The starting design is a 72-residue minibinder that lays its first strand alongside a strand of its target, a leucine-rich repeat-containing N-terminal plant-type domain-containing protein from Prunus.

Target sequence: MELHGRLILFTFLHGFLLLCMNTPMESATLPSCNTFGNETDRLALLDLKKRITQDPLHVMSSWNDSLNFCDWVGVTCNRCTKRVVILKLTAQKLAGSLPKSIGNLSHLTGIDLVNNSFAGEIPQEIGRLGSLRSLNLSRNSFGGKIPSNISHCAQLRVIRLSIK

Starting design: DNYTYDFLILIEPIGGYKIFIFRLKSEASREAQIRVLRERVIDVFKEKNPDLIYEITVDKDGLLVLTIIIKQ

Backbone model:
């Protein structure tokens, strides 16, 4: 006779059913995503747009108020936070420089500006990017010093860049 | 000079230190490449980390490699 086993099984099943019935049922709805509070990212991207001096392919034309900045060419946002996580503008024939406010894009994980004509120094504010994992600035016209503040990017392991 | 200096930079945090490895590829003279490493990397990193140690070596392909070690 398995009386202990049957009693334990009934008690467990009863407790399990009560737990299931008393568990909050609402979990199928996606969390409310942030639709506000992204002004810092937008302003930093507009600062970059202001520093573009040549744009023969009209890449920056999508960077305007008629589109959310998450739909701008080269900009990838996190789906829920709507913060910029990737900036990728490879081989777009762009000329210009990086603004100090690049360091305000605090959720950036990747920057890829390979094969353009960006110039000037890489701003030390790049060191504010605590989530940055990838930085590709090769095949450009950057100059000056390599910013020592890259040591503050805790997630960064590999950098590719070209300096004149 | 009109040369390009291509860097591959590897960063390794190890036991309270951070190690930077700068692999430099350029058509410029060896002397010009060392000057770039001094002026644009070593001197810059020393401003914030005066106790850093460094060495310059040559890898198996003949490229200059700068290693910088910084205490966190």
């Amino acid at each position: 006779m398995e009386l202990h086993g049957r009693l334990i099984l009934f008690t467990f099943l009863h407790g399990f059913l009560l737990l299931c019935m008393n568990t909050p049922m609402e979990s199928a709805t996606l969390p409310s995503c942030n639709t506000f509070g992204n002004e810092t990212d937008r302003l930093a991207l507009l600062d970059l747009k202001k520093r573009i001096t040549q744009d023969p392919l009209h890449v920056m034309s999508s960077w305007n108020d008629s589109l959310n900045f998450c739909d701008w060419v080269g900009v990838t946002c996190n789906r829920c936070t709507k913060r910029v996580v990737i900036l990728k503008l490879t081989a777009q024939k762009l000329a210009g420089s990086l603004p100090k406010s690049i360091g305000n894009l605090s959720h950036l994980t990747g920057i890829d500006l390979v094969n353009n004509s960006f110039a000037g120094e890489i701003p030390q504010e790049i060191g504010r990017l605590g989530s940055l994992r990838s930085l590709n600035l090769s095949r450009n016209s950057f100059g000056g010093k390599i910013p020592s503040n890259i040591s503050h990017c805790a997630q960064l392991r590999v950098i590719r860049l070209s300096i004149k | 000079d009109n040369y390009t200096y291509d860097f591959l930079i590897l960063i390794e945090p190890i036991g309270g230190y951070k190690i930077f490895i700068f692999r430099l590829k350029s058509e410029a003279s060896r002397e010009a490449q060392i000057r770039v490493l001094r002026e644009r990397v070593i001197d810059v990193f020393k401003e914030k980390n005066p106790d850093l140690i460094y060495e310059i070596t040559v890898d198996k392909d003949g490229l200059l490699v700068l290693t910088i070690i910084i205490k966190q």

Every residue named with a number above 100 belongs to the target, and the rest to the binder. Y5, F7, I9 and I11 form backbone hydrogen bonds with the target's I163, L161, I159 and R157, respectively. Beside this pairing, the binder's second strand and first helix cover a patch around I146 and I150.

All structures and binding effects here come from computation rather than experiment. Each step alters the reference, the best design so far, and its changes are kept only if the variant scores above it.

What does K48R, in the first helix, do? It is predicted to be neutral. Lysine only grazes the target's Q124, S148 and N149, while arginine hydrogen-bonds to N149. The charge stays positive, and the added bond brings no evident gain.

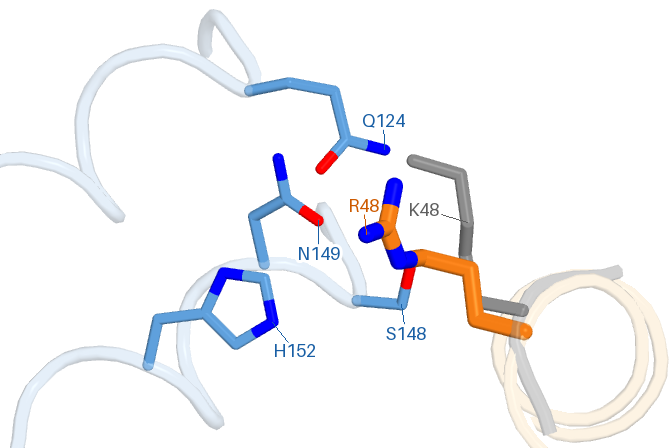
K48R is shown near Q124, S148, N149 and H152, with the old side chain gray, the new one orange and target residues blue. Here and below, any dashes link polar atoms that lie close in one sampled model; the description keeps to bonds found in a majority of the models.

How does K18E, a charge reversal on the second strand, fare? It scores above the reference and is kept. Lysine rests against S151 and hydrogen-bonds to its backbone, whereas glutamate keeps the contact without the bond. The gain may therefore come from charge, since this face of the target carries several lysines and arginines.

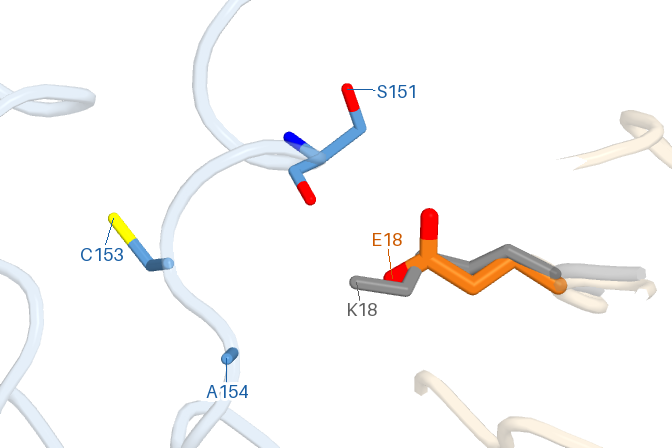
K18E is shown with the target's S151, C153 and A154.

What happens with L8R and I11V together on the first strand? The pair is predicted to destabilize the complex greatly. L8 lies against R160, and arginine there brings two positive charges close. Valine at 11 holds on to R157 but no longer reaches L156, and I9 loses contact with I146 and L161. Repulsion and looser packing are both plausible causes, though their shares cannot be separated.

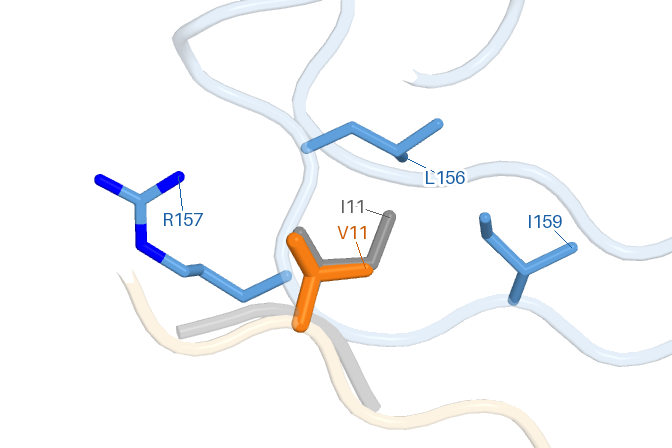
I11V is shown with the target's L156, R157 and I159.

What about F7V, on the same strand? It scores about level with the reference. Phenylalanine touches I146, L161 and I163, and valine keeps the latter two along with the backbone bond. I9 meanwhile trades L161 for I150, so the packing seems able to adjust around a smaller nonpolar residue.

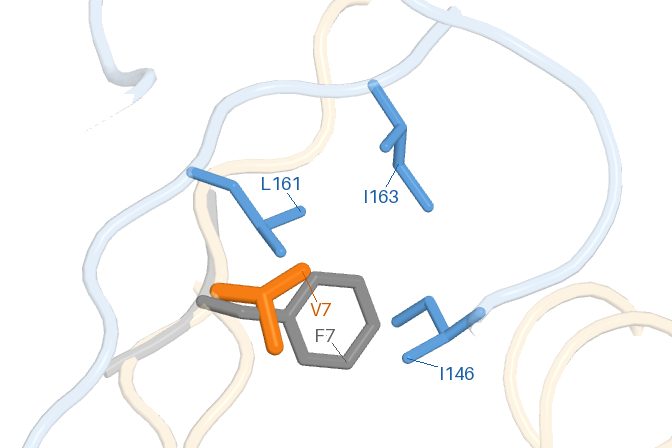
F7V is shown with the target's I146, L161 and I163.

What does K48E do in the helix? It is predicted to be beneficial and joins K18E in the reference. Lysine, which by now hydrogen-bonds to N149, gives way to a glutamate that just brushes S148, and I9 loses its contact with L161. These contacts do not explain the gain, but shedding a positive charge near a basic surface might.

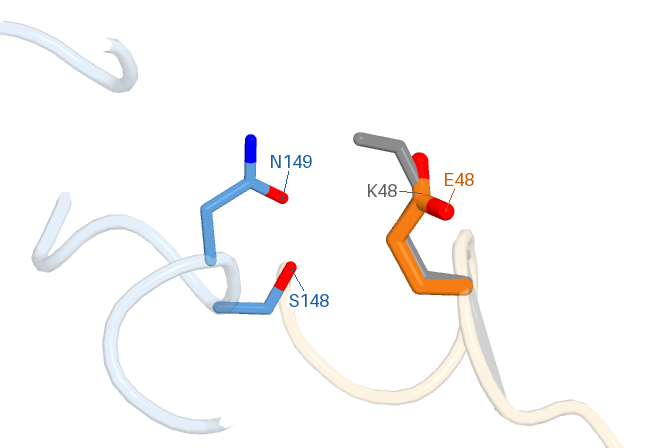
K48E is shown with the target's S148 and N149.

How do N49Y, in a loop, and E55K, on the third strand, fare together? They are predicted to stabilize the complex, and both are carried forward. Asparagine has no lasting contact with the target, whereas tyrosine leans on S151 and hydrogen-bonds to it. E48 also gains hydrogen bonds to S148 and H152. Position 55 makes no stable contact before or after, so tyrosine's longer reach is a plausible explanation, but neither change is tested alone.

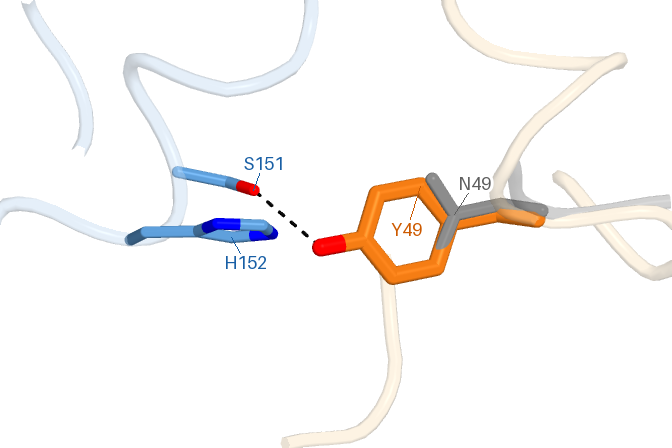
N49Y is shown with the target's S151 and H152.

What follows from R40L, in the first helix? The predicted effect is neutral. Leucine retains the contact with G144 and the backbone bond to I146, and it picks up K145, but it gives up arginine's contact with I163 and bond to the K164 backbone. V41 also leaves I146, and T4 touches K164 instead of bonding to it. Arginine's extra reach appears dispensable.

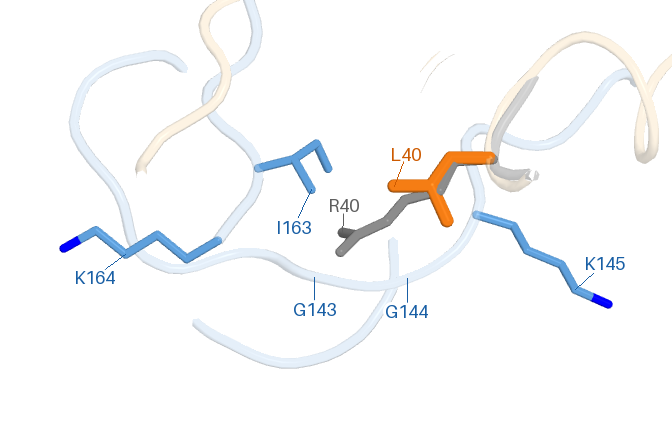
R40L is shown with the target's G144, K145, I163 and K164.

Does shortening an acidic side chain with E18D matter? The variant scores about the same as the reference. Glutamate now only skims S151, aspartate makes no persistent contact, and I9 slips off I146. This fits the idea that charge matters more than contact at position 18.

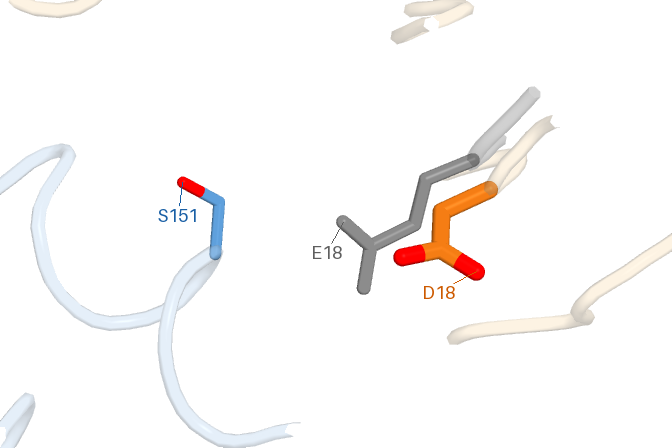
E18D is shown with the target's S151.

What do Y5T and I11E do on the first strand? They are predicted to be strongly deleterious. In the reference, both positions form backbone bonds with the target, and I11 sits against L156 and R157. The variant cannot be placed reliably, so its contacts are unknown. A charge beside the nonpolar L156 may be costly, but Y5T could also contribute.

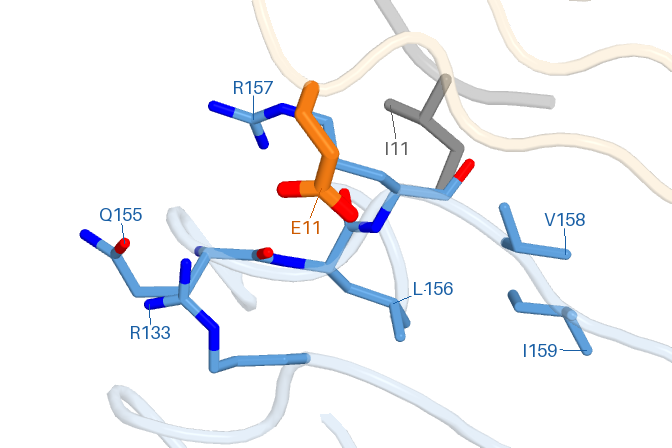
I11E, laid onto the earlier design's pose, is shown with the target's L156, R157, V158 and I159.

How does F7W, which swaps one aromatic side chain for another, turn out? It scores far below the reference. Tryptophan meets the same I146, L161 and I163 and keeps the backbone bond, so the contacts alone offer no explanation. Since valine is tolerated here, the larger ring system may crowd the site.

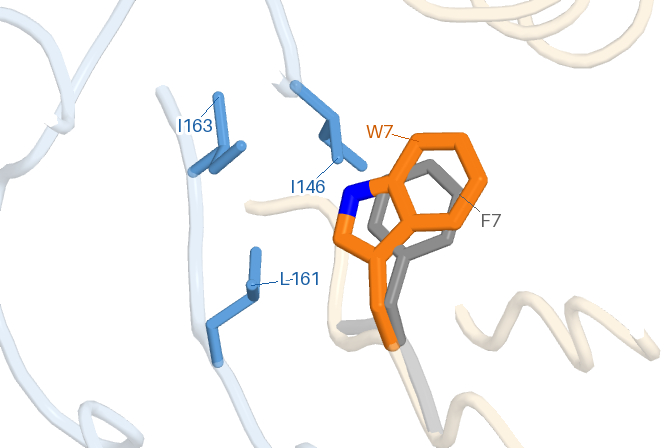
F7W is shown with the target's I146, L161 and I163.

And what of L10F, further along the strand? It is predicted to be neutral. Either side chain lies against V158, though I9 loses I146 in the variant. Side chains alternate between the faces of a strand, so position 10 points opposite to F7 and probably has more room.

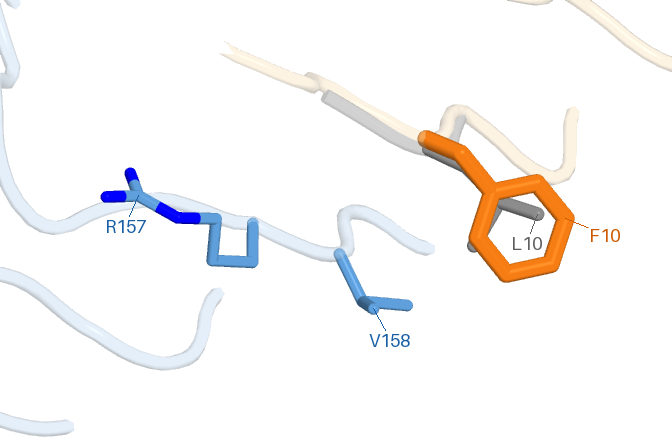
L10F is shown with the target's R157 and V158.

What comes of moving a side-chain branch with I11L? Predicted stability is essentially unchanged. Leucine preserves the backbone bond and the contacts with L156 and R157, and it adds I159. A nonpolar residue long enough to reach L156 may be all this position needs.

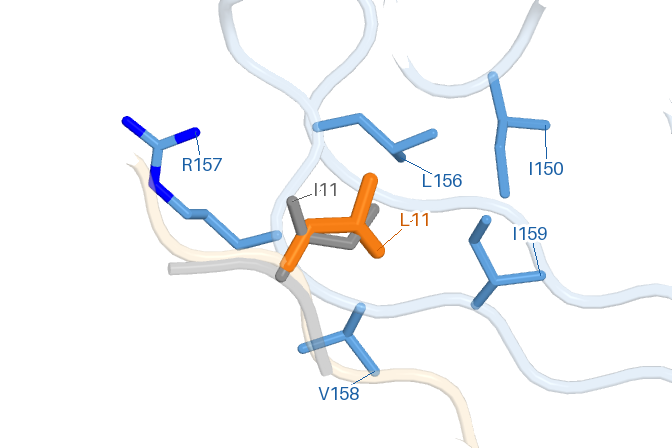
I11L is shown with the target's L156, R157 and I159.

How does the design respond to Y5I with E48H? The pair is predicted to destabilize the complex. Isoleucine keeps the backbone bond to I163, while histidine loses glutamate's bonds to S148 and H152 and scarcely meets S148. It is tempting to blame those bonds, but this step cannot separate their loss from the effects of adding histidine or replacing Y5.

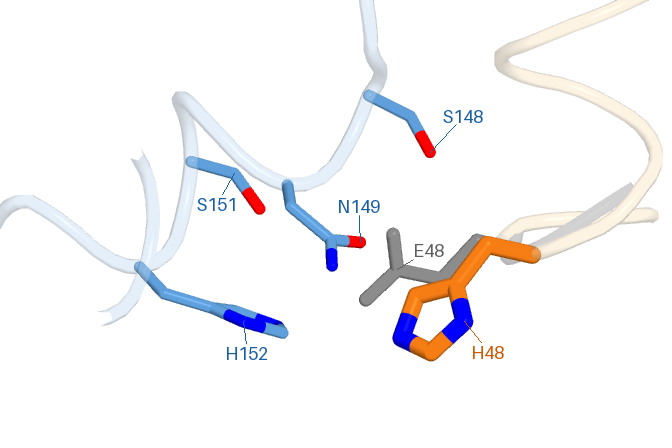
E48H is shown with the target's S148, N149, S151 and H152.

What does E48A do on its own? It scores on a par with the reference. Alanine also loses the bonds to S148 and H152, keeping only a glancing contact with S148, so those bonds appear to add little. With arginine matching lysine and alanine matching glutamate, the earlier gain here most likely reflects the removal of positive charge.

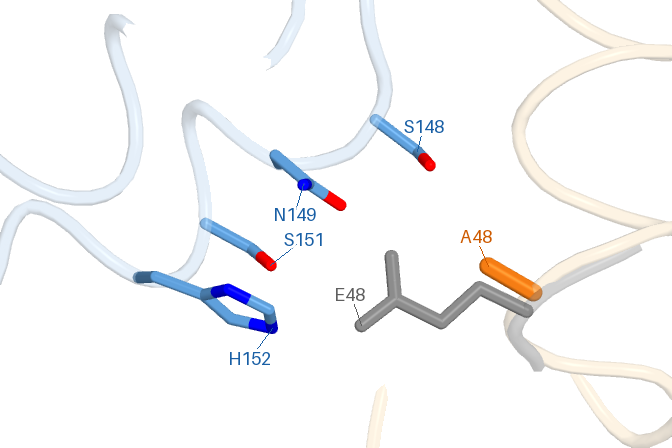
E48A is shown with the target's S148, N149, S151 and H152.

What happens when I9L on the strand accompanies V44Q in the helix? The variant scores far below the reference. Leucine keeps its hold on I159 but shifts from I146 to I150. Glutamine retains valine's contact with K145 but loses P147, and I11 comes away from L156. The nonpolar packing seems disturbed, though either change could be responsible.

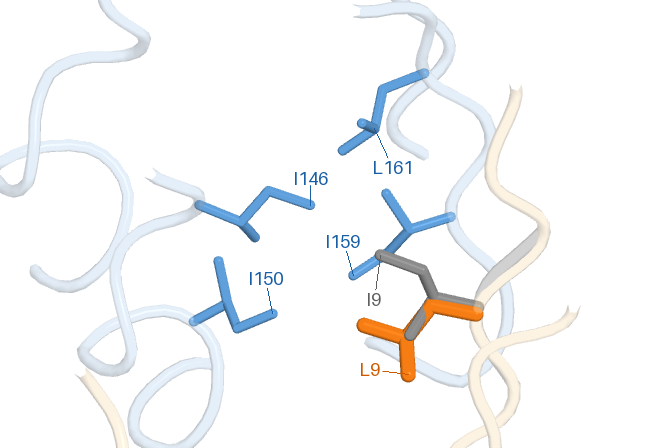
I9L is shown with the target's I146, I150, I159 and L161.

Does L10V make a difference? Its effect is predicted to be neutral. Valine loses leucine's contact with V158 and only grazes R157, while I9 parts from I146 and R40 from G144. As phenylalanine is also tolerated, side-chain size appears to matter little here.

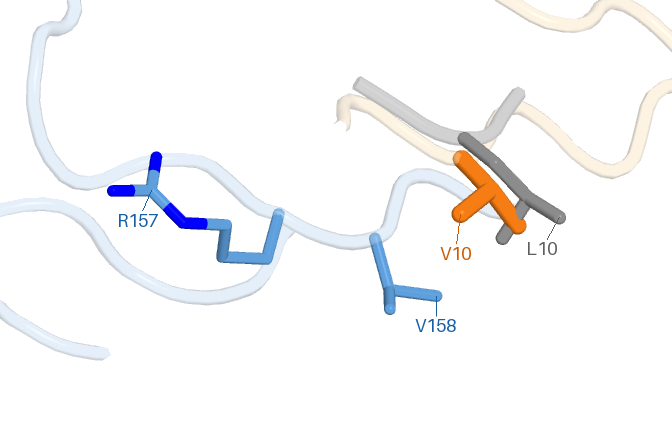
L10V is shown with the target's R157 and V158.

The best design overall carries K18E, K48E, N49Y and E55K. It scores far above the start, and its interface is modelled with confidence.

Final design: DNYTYDFLILIEPIGGYEIFIFRLKSEASREAQIRVLRERVIDVFKEEYPDLIYKITVDKDGLLVLTIIIKQ

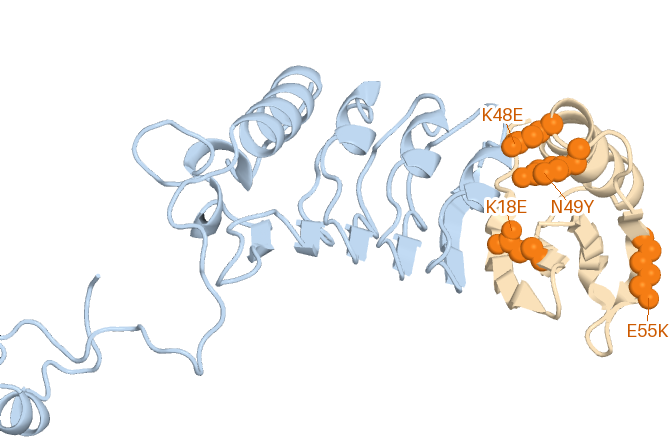
The whole final complex is shown with the target pale blue, the binder pale orange and the side chains that differ from the start as orange spheres.

For this target, the predictions favor a binder strand that pairs through its backbone at positions 5, 7, 9 and 11, with F20, V41, V44 and F45 covering the neighboring patch. The strand's packing suits nonpolar side chains of moderate size: phenylalanine or valine at 7, isoleucine at 9 (only ever replaced in a pair), and isoleucine or leucine at 11. Positions 10 and 40 tolerate the changes tried. At the rim, the predictions favor an acidic residue at 18, glutamate or alanine at 48, and tyrosine at 49, tested only alongside K55. They argue against tryptophan at 7 and positive charge at 18 or 48. Less certainly, because the evidence comes from paired changes, they also disfavor arginine facing the target's R160, a short or charged residue at 11, and disturbing the packing of I9 and V44.